Editing a minibinder against a Chloroflexota nucleotidyltransferase domain

The target was a polymerase beta nucleotidyltransferase domain-containing protein from Chloroflexota, possibly just one domain of it, and the binder was a helical miniprotein of 76 residues.

Target sequence: MRRMLDRDRLRSQLSASLAAREEVDFAYLFGSFVDGDAYNDVDIGVYLRPPLPYEEVFEYEMALSTRLTLDLHMAVDAHVLNDAPMGFQQSALRGEPLLVRDEEQLTDFIEYVGYETMQFAHHAETYLQEVLG

Starting binder: SLEELRDALKEIAKDADDEDEMIEKLIKFMRKVMKKIIEEAKKNDDDGGGPDEAIFDKLRPIKKVFLDNLAEVLDD

Co-folded model of the target and the binder:
Amino acid sequence: MRRMLDRDRLRSQLSASLAAREEVDFAYLFGSFVDGDAYNDVDIGVYLRPPLPYEEVFEYEMALSTRLTLDLHMAVDAHVLNDAPMGFQQSALRGEPLLVRDEEQLTDFIEYVGYETMQFAHHAETYLQEVLG
Amino acid sequence: SLEELRDALKEIAKDADDEDEMIEKLIKFMRKVMKKIIEEAKKNDDDGGGPDEAIFDKLRPIKKVFLDNLAEVLDD
């Protein structure tokens, strides 16, 4: 009961904090927090506009993670999605949205991750070989 | 190294009088730690393959341990 109320409060605090950051186009809450396990930490994914050079991504993640951890008194692990490994991007998108400024941008990103790199392209190739053969 | 990290976090939280100063010092400290890890990863990657998933996978646990310890210090 207390953990369910903490989740809603935490979600609202995260959304408000991220909305104050103009560079964050959309953000997702994922990982053990979303899976319903007992949690002492939170994973979030953020998509940045404009994107950062990869050399600057780790520093940005650390700065944001540290700021949110201090603000919420709970470990918040922020991940930049722009250049993250594709499987990690998919894991984040299975979570819950925290902030969406541009729904078309988010939709484009979901379609890119969902179609190009995972199961559909592989299954479509196998299916075509069986049907056309 | 974990004990040193926790001691530094405790020192920074004790020293800082406002959040902006605390965040600035924490970022500087972690930049040093992360820079070392990235430099060692680059030494082993002398090929032009660029940054890869292995580097990100190594950095995530260290970030998580740091953030967990930070949250614990703030609770106290």

The site ran along a target helix bearing Phe58, Met62, Thr66 and Leu70, and spread onto a strand and loops that included the acidic Asp77 and Asp41. Nothing here was measured: every structure and outcome is a computed prediction. Each mutant was made from the template, meaning the best design so far, and its edits were carried forward only if it became the new template.

1. Binder Met30 to Ile was paired with Leu67 to Asn. The methionine had rested on target Met62, and the leucine on target Ser65 and Asp77. The modelled interaction got weaker, and the starting design remained the template. The mutant could not be placed reliably on the target. Either edit may have spoiled the packing, one by adding a branch near the backbone and the other by adding a polar group.

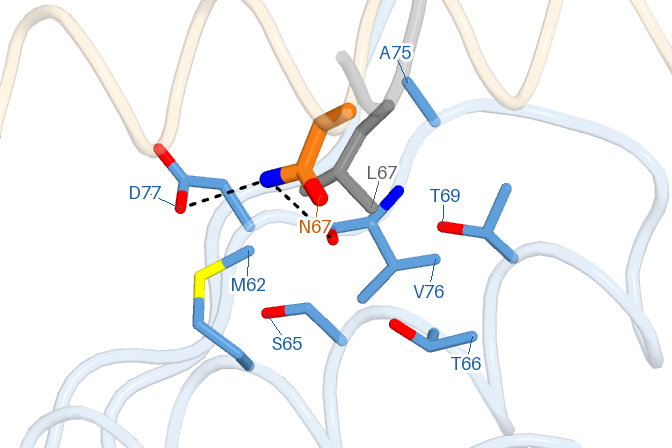
Binder Leu67 to Asn near target Ser65 and Asp77, with the old side chain gray, the new one orange and target residues blue. These views use one predicted model apiece and draw its polar contacts as dashes; the text follows the consensus of the predictions, so the two can differ.

2. Binder Met34, which lay against target Met62, was changed to Gly. This made the modelled interaction much stronger, and the mutant became the template. Gly34 only grazed target Phe58, and binder Phe56 lost its contact with that residue. The contacts do not explain the gain, though removing bulk may have let the helices settle together.

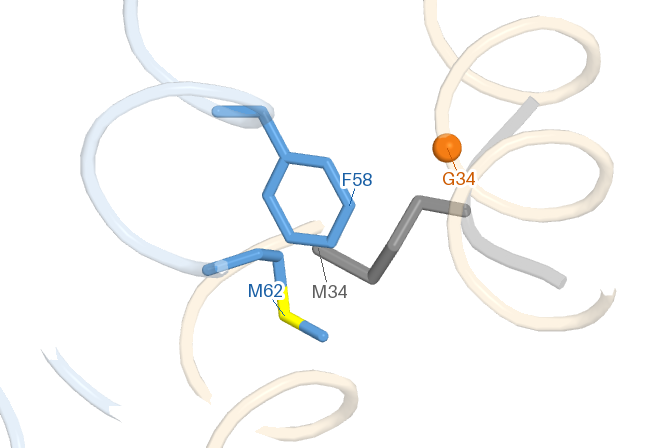
Binder Met34 to Gly, with target Phe58 and Met62.

3. Binder Glu53 to Asp shortened a side chain that touched target Pro85. The modelled interaction was about the same, so the template stood. Asp53 still reached the proline, suggesting that either length served, although binder Leu74 lost a contact with target Thr69.

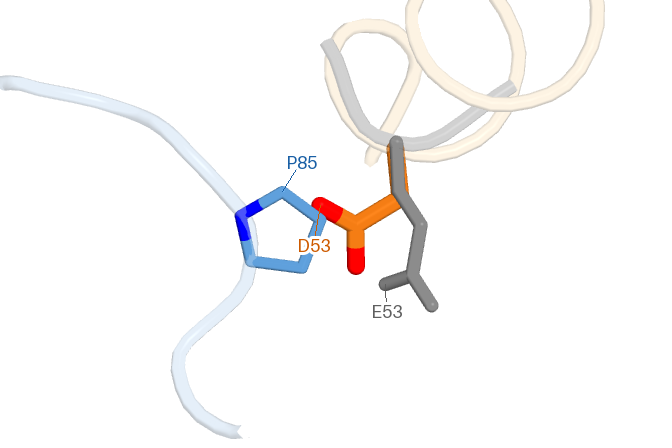
Binder Glu53 to Asp beside target Pro85.

4. Binder Asp75, which had no steady partner on the target, became Asn. The modelled interaction strengthened, and the edit was kept. Asn75 formed a hydrogen bond to the backbone of target His73. An amide can donate such a bond where a charged carboxylate cannot, which probably explains the benefit.

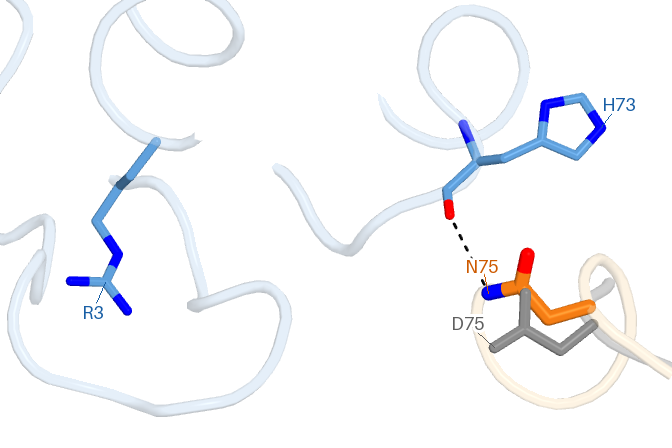
Binder Asp75 to Asn, with target Arg3 and His73.

5. Binder Glu19 to Lys reversed a charge that made no lasting contact with the target. Little changed in the modelled interaction, and the edit was dropped. The lysine found no partner either, so it presumably sat too far away to matter.

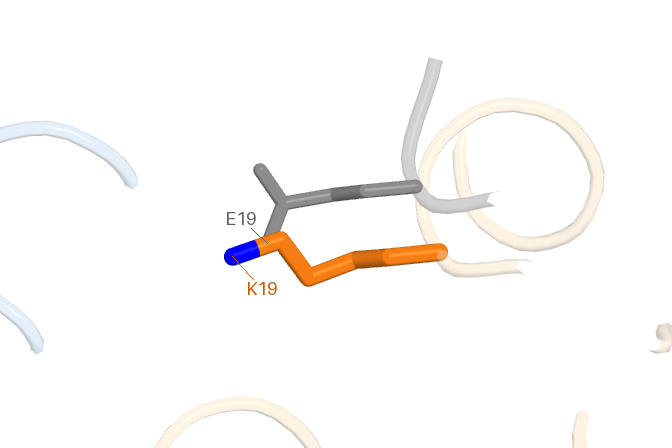
Binder Glu19 to Lys, with no target residue close enough to draw.

6. Binder Glu53, still resting on target Pro85, was changed to Lys. The modelled interaction held roughly level, and the template kept its glutamate. Lys53 made no steady contact, which suggested that touching the proline from here was worth little.

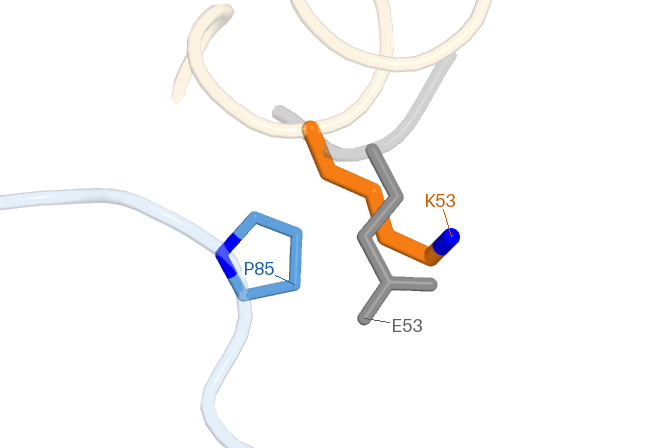
Binder Glu53 to Lys near target Pro85.

7. Three binder edits came together: Lys42 to Glu, Glu53 to Lys and Leu70 to Asp. Lys42 had packed against and hydrogen-bonded to target Tyr54 and formed a salt bridge with target Glu55. Glu53 had touched target Pro85, and the leucine had lain on target Thr66, Thr69 and Leu70. The modelled interaction became much weaker, and the edits were discarded. No dependable pose emerged. Lys53 alone had been harmless, so suspicion fell on burying Asp70 and on setting Glu42 beside a target acid, though neither was tested alone.

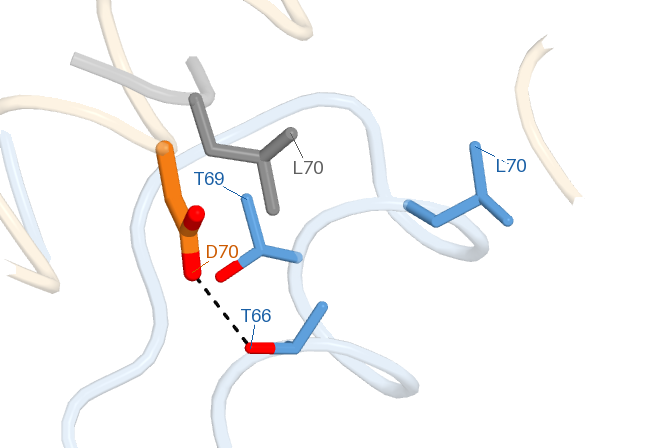
Binder Leu70 to Asp, with target Thr66, Thr69 and Leu70.

8. This mutant combined binder Arg60 to Met, Lys64 to Glu and Phe66 to Leu. On the target, the arginine had leaned on Phe88, the lysine had paired with Asp41, and the ring had covered Met62 and Thr66. A weaker modelled interaction left the template unchanged. Met60 and Glu64 had no steady contacts, Leu66 kept only target Met62, and packing shifted elsewhere. Turning an acid toward target Asp41 was a plausible cost, but any of the edits could have contributed.

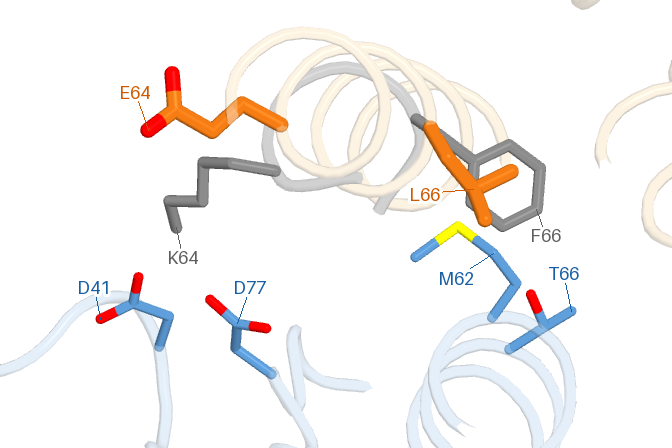
Binder Phe66 to Leu and Lys64 to Glu, with target Asp41, Met62, Thr66 and Asp77.

9. The binder's second helix received Ile23 to His, Ile27 to Val and Arg31 to Val. The isoleucines had touched target Leu70 and Thr66 respectively, and the arginine had formed a salt bridge with target Glu59. The modelled interaction grew stronger, and all three edits entered the template. His23 hydrogen-bonded to the backbone of target Ala63 and nestled among target Ala63, Thr66, Arg67 and Leu70. Val27 met target Ala63 and Thr66, while Val31 touched target Glu59 without the salt bridge. A closer fit along the target helix may have outweighed that loss, but no single edit could be credited.

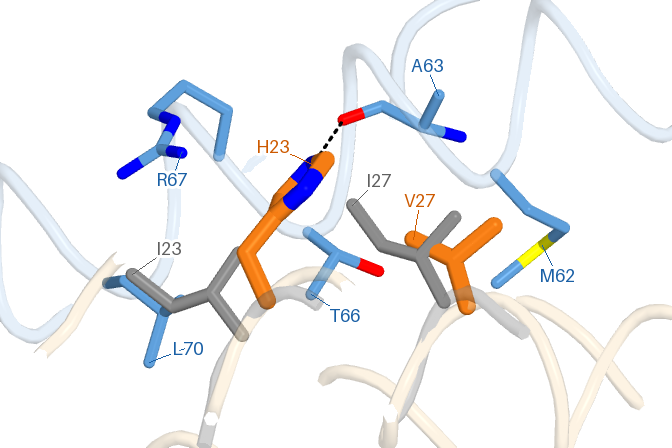
Binder Ile23 to His and Ile27 to Val, with the old binder laid onto the new pose beside target Ala63, Thr66, Arg67 and Leu70.

10. Binder Leu74, in contact with target Thr69, Leu70 and His73, was replaced by Ile. There was no clear change in the modelled interaction, and leucine stayed. Ile74 retained only target Leu70, but binder Asn75 now packed against target His73, perhaps making up the difference.

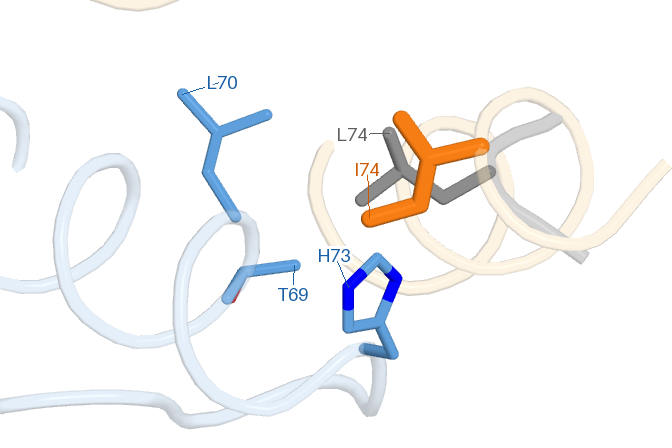
Binder Leu74 to Ile, with target Thr69, Leu70 and His73.

11. Binder Lys63 was changed to Leu. The lysine had stretched across target Phe58 and Met62, formed salt bridges with target Glu61 and Asp77, and hydrogen-bonded to the backbone of target Ala78. The modelled interaction weakened, so the template kept Lys63. Leucine held only the Met62 contact, and a new hydrogen bond from binder Arg60 to target His79 apparently did not compensate. This acidic pocket seemed to need a long side chain with a positive tip.

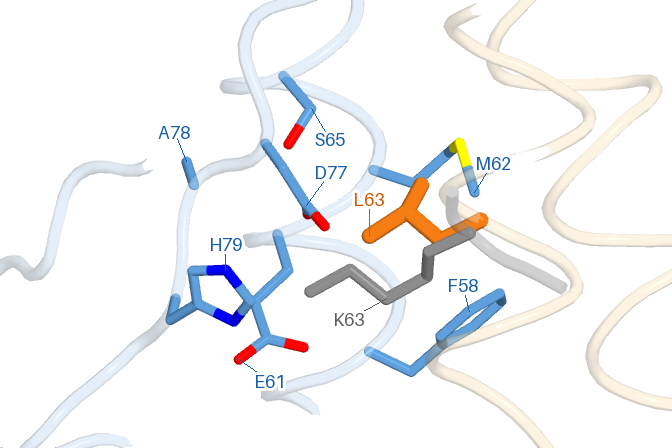
Binder Lys63 to Leu among target Phe58, Glu61, Met62, Asp77 and Ala78.

12. Binder Leu74 to Arg revisited the position lying on target Thr69, Leu70 and His73. The modelled interaction was far weaker, and the edit was dropped. Arg74 made no steady contact, and farther along the interface binder His23 lost its hold on target Ala63 and binder Leu26 left target Thr66. The long, charged side chain probably fitted this patch poorly and shifted the whole binder.

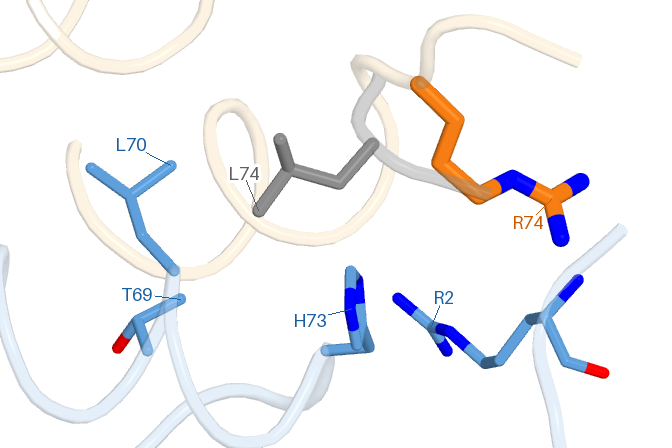
Binder Leu74 to Arg, with target Arg2, Thr69, Leu70 and His73.

13. Binder Phe66 to Tyr came with Asp68 to Asn. The ring had rested on target Met62, while the aspartate had sat near the like-charged target Asp41. Together they strengthened the modelled interaction and were carried forward. Tyr66 kept its packing and added a hydrogen bond to target Thr66. Asn68 only brushed target Asp41 and Ala75, while binder Lys64 gained salt bridges with target Asp43 and Asp77. The new hydroxyl, the relief of repulsion or both may have been responsible.

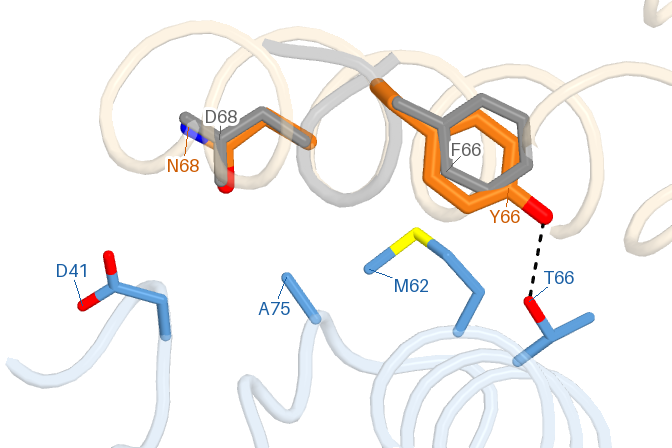
Binder Phe66 to Tyr and Asp68 to Asn, with target Asp41, Met62, Thr66 and Ala75.

14. Binder Glu19 to Lys, Glu39 to Ala and Glu53 to Asp were tried together. By now Glu19 lay near target Asp71, Glu39 had no steady contact, and Glu53 touched target Pro85. The modelled interaction hardly moved, and none was kept. Lys19 skimmed target Arg67, Leu70 and Asp71, Ala39 remained uninvolved, and Asp53 kept the proline contact. These positions were probably too peripheral to matter much.

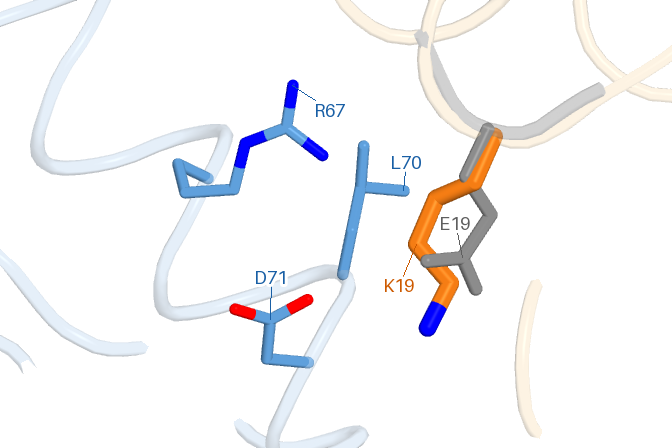
Binder Glu19 to Lys near target Arg67, Leu70 and Asp71.

15. Binder Glu53 to Asp, next to target Pro85, was repeated alone on the newer template. Again the modelled interaction was essentially unchanged, and glutamate stayed. Aspartate made the same contact, so the two acids appeared interchangeable here.

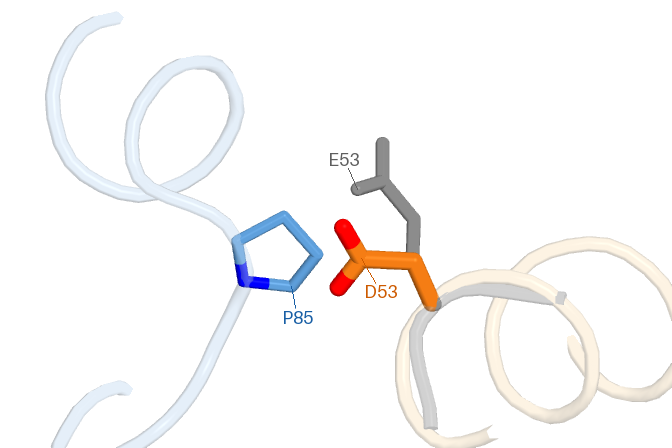
Binder Glu53 to Asp, with target Pro85.

16. Binder Val27, seated against target Ala63 and Thr66, became Ala. The modelled interaction weakened sharply, and the template kept valine. Alanine scarcely reached either residue, probably leaving a gap between the helices.

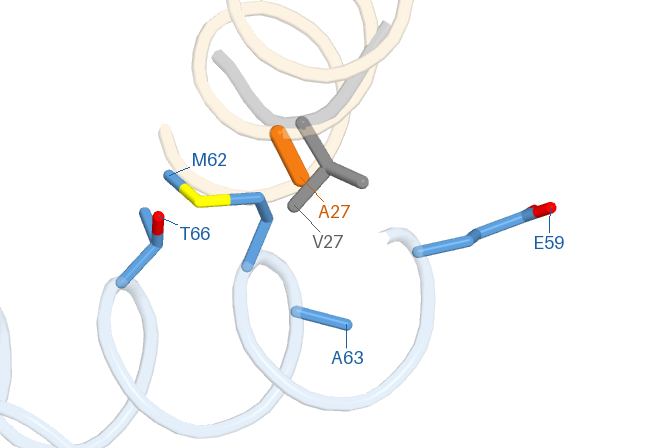
Binder Val27 to Ala, with target Glu59, Met62, Ala63 and Thr66.

The best design overall was mutant 13, with a confidently predicted interface and a much stronger modelled interaction than the start. It carried Ile23 to His, Ile27 to Val, Arg31 to Val, Met34 to Gly, Phe66 to Tyr, Asp68 to Asn and Asp75 to Asn.

Final binder: SLEELRDALKEIAKDADDEDEMHEKLVKFMVKVGKKIIEEAKKNDDDGGGPDEAIFDKLRPIKKVYLNNLAEVLND

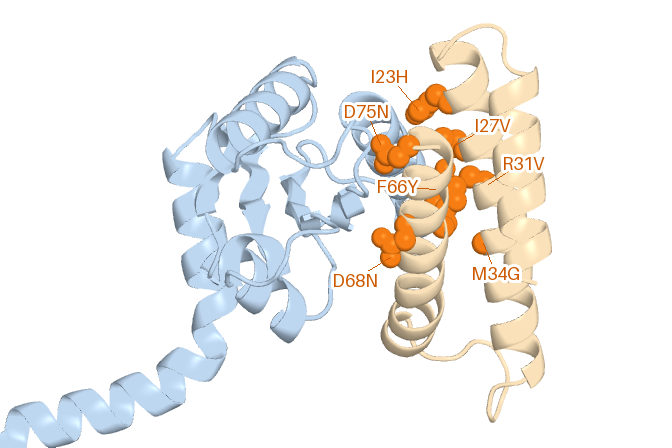
The final complex, with the target pale blue, the binder pale orange and side chains that differ from the start as orange spheres.

Along the target helix, the predictions favored close, mostly nonpolar packing. That meant a side chain larger than alanine at binder position 27, Leu or Ile at 74, and Gly over the bulkier Met at 34. Toward the target's acidic patch they favored binder Lys63 and, on evidence from combined edits, Lys64 and a neutral residue at 68. Hydrogen-bonding side chains completed the predicted interface: binder Asn75 helped on its own, while His23 and Tyr66 arrived within favorable combinations.

The predictions argued against shrinking binder Val27, putting Arg at 74 or replacing Lys63 with a nonpolar residue. Less certainly, they disfavored acids at binder positions 42, 64 and 70 and a polar residue at 67. Binder positions 19, 39 and 53 tolerated the substitutions tried, but offered no predicted gain.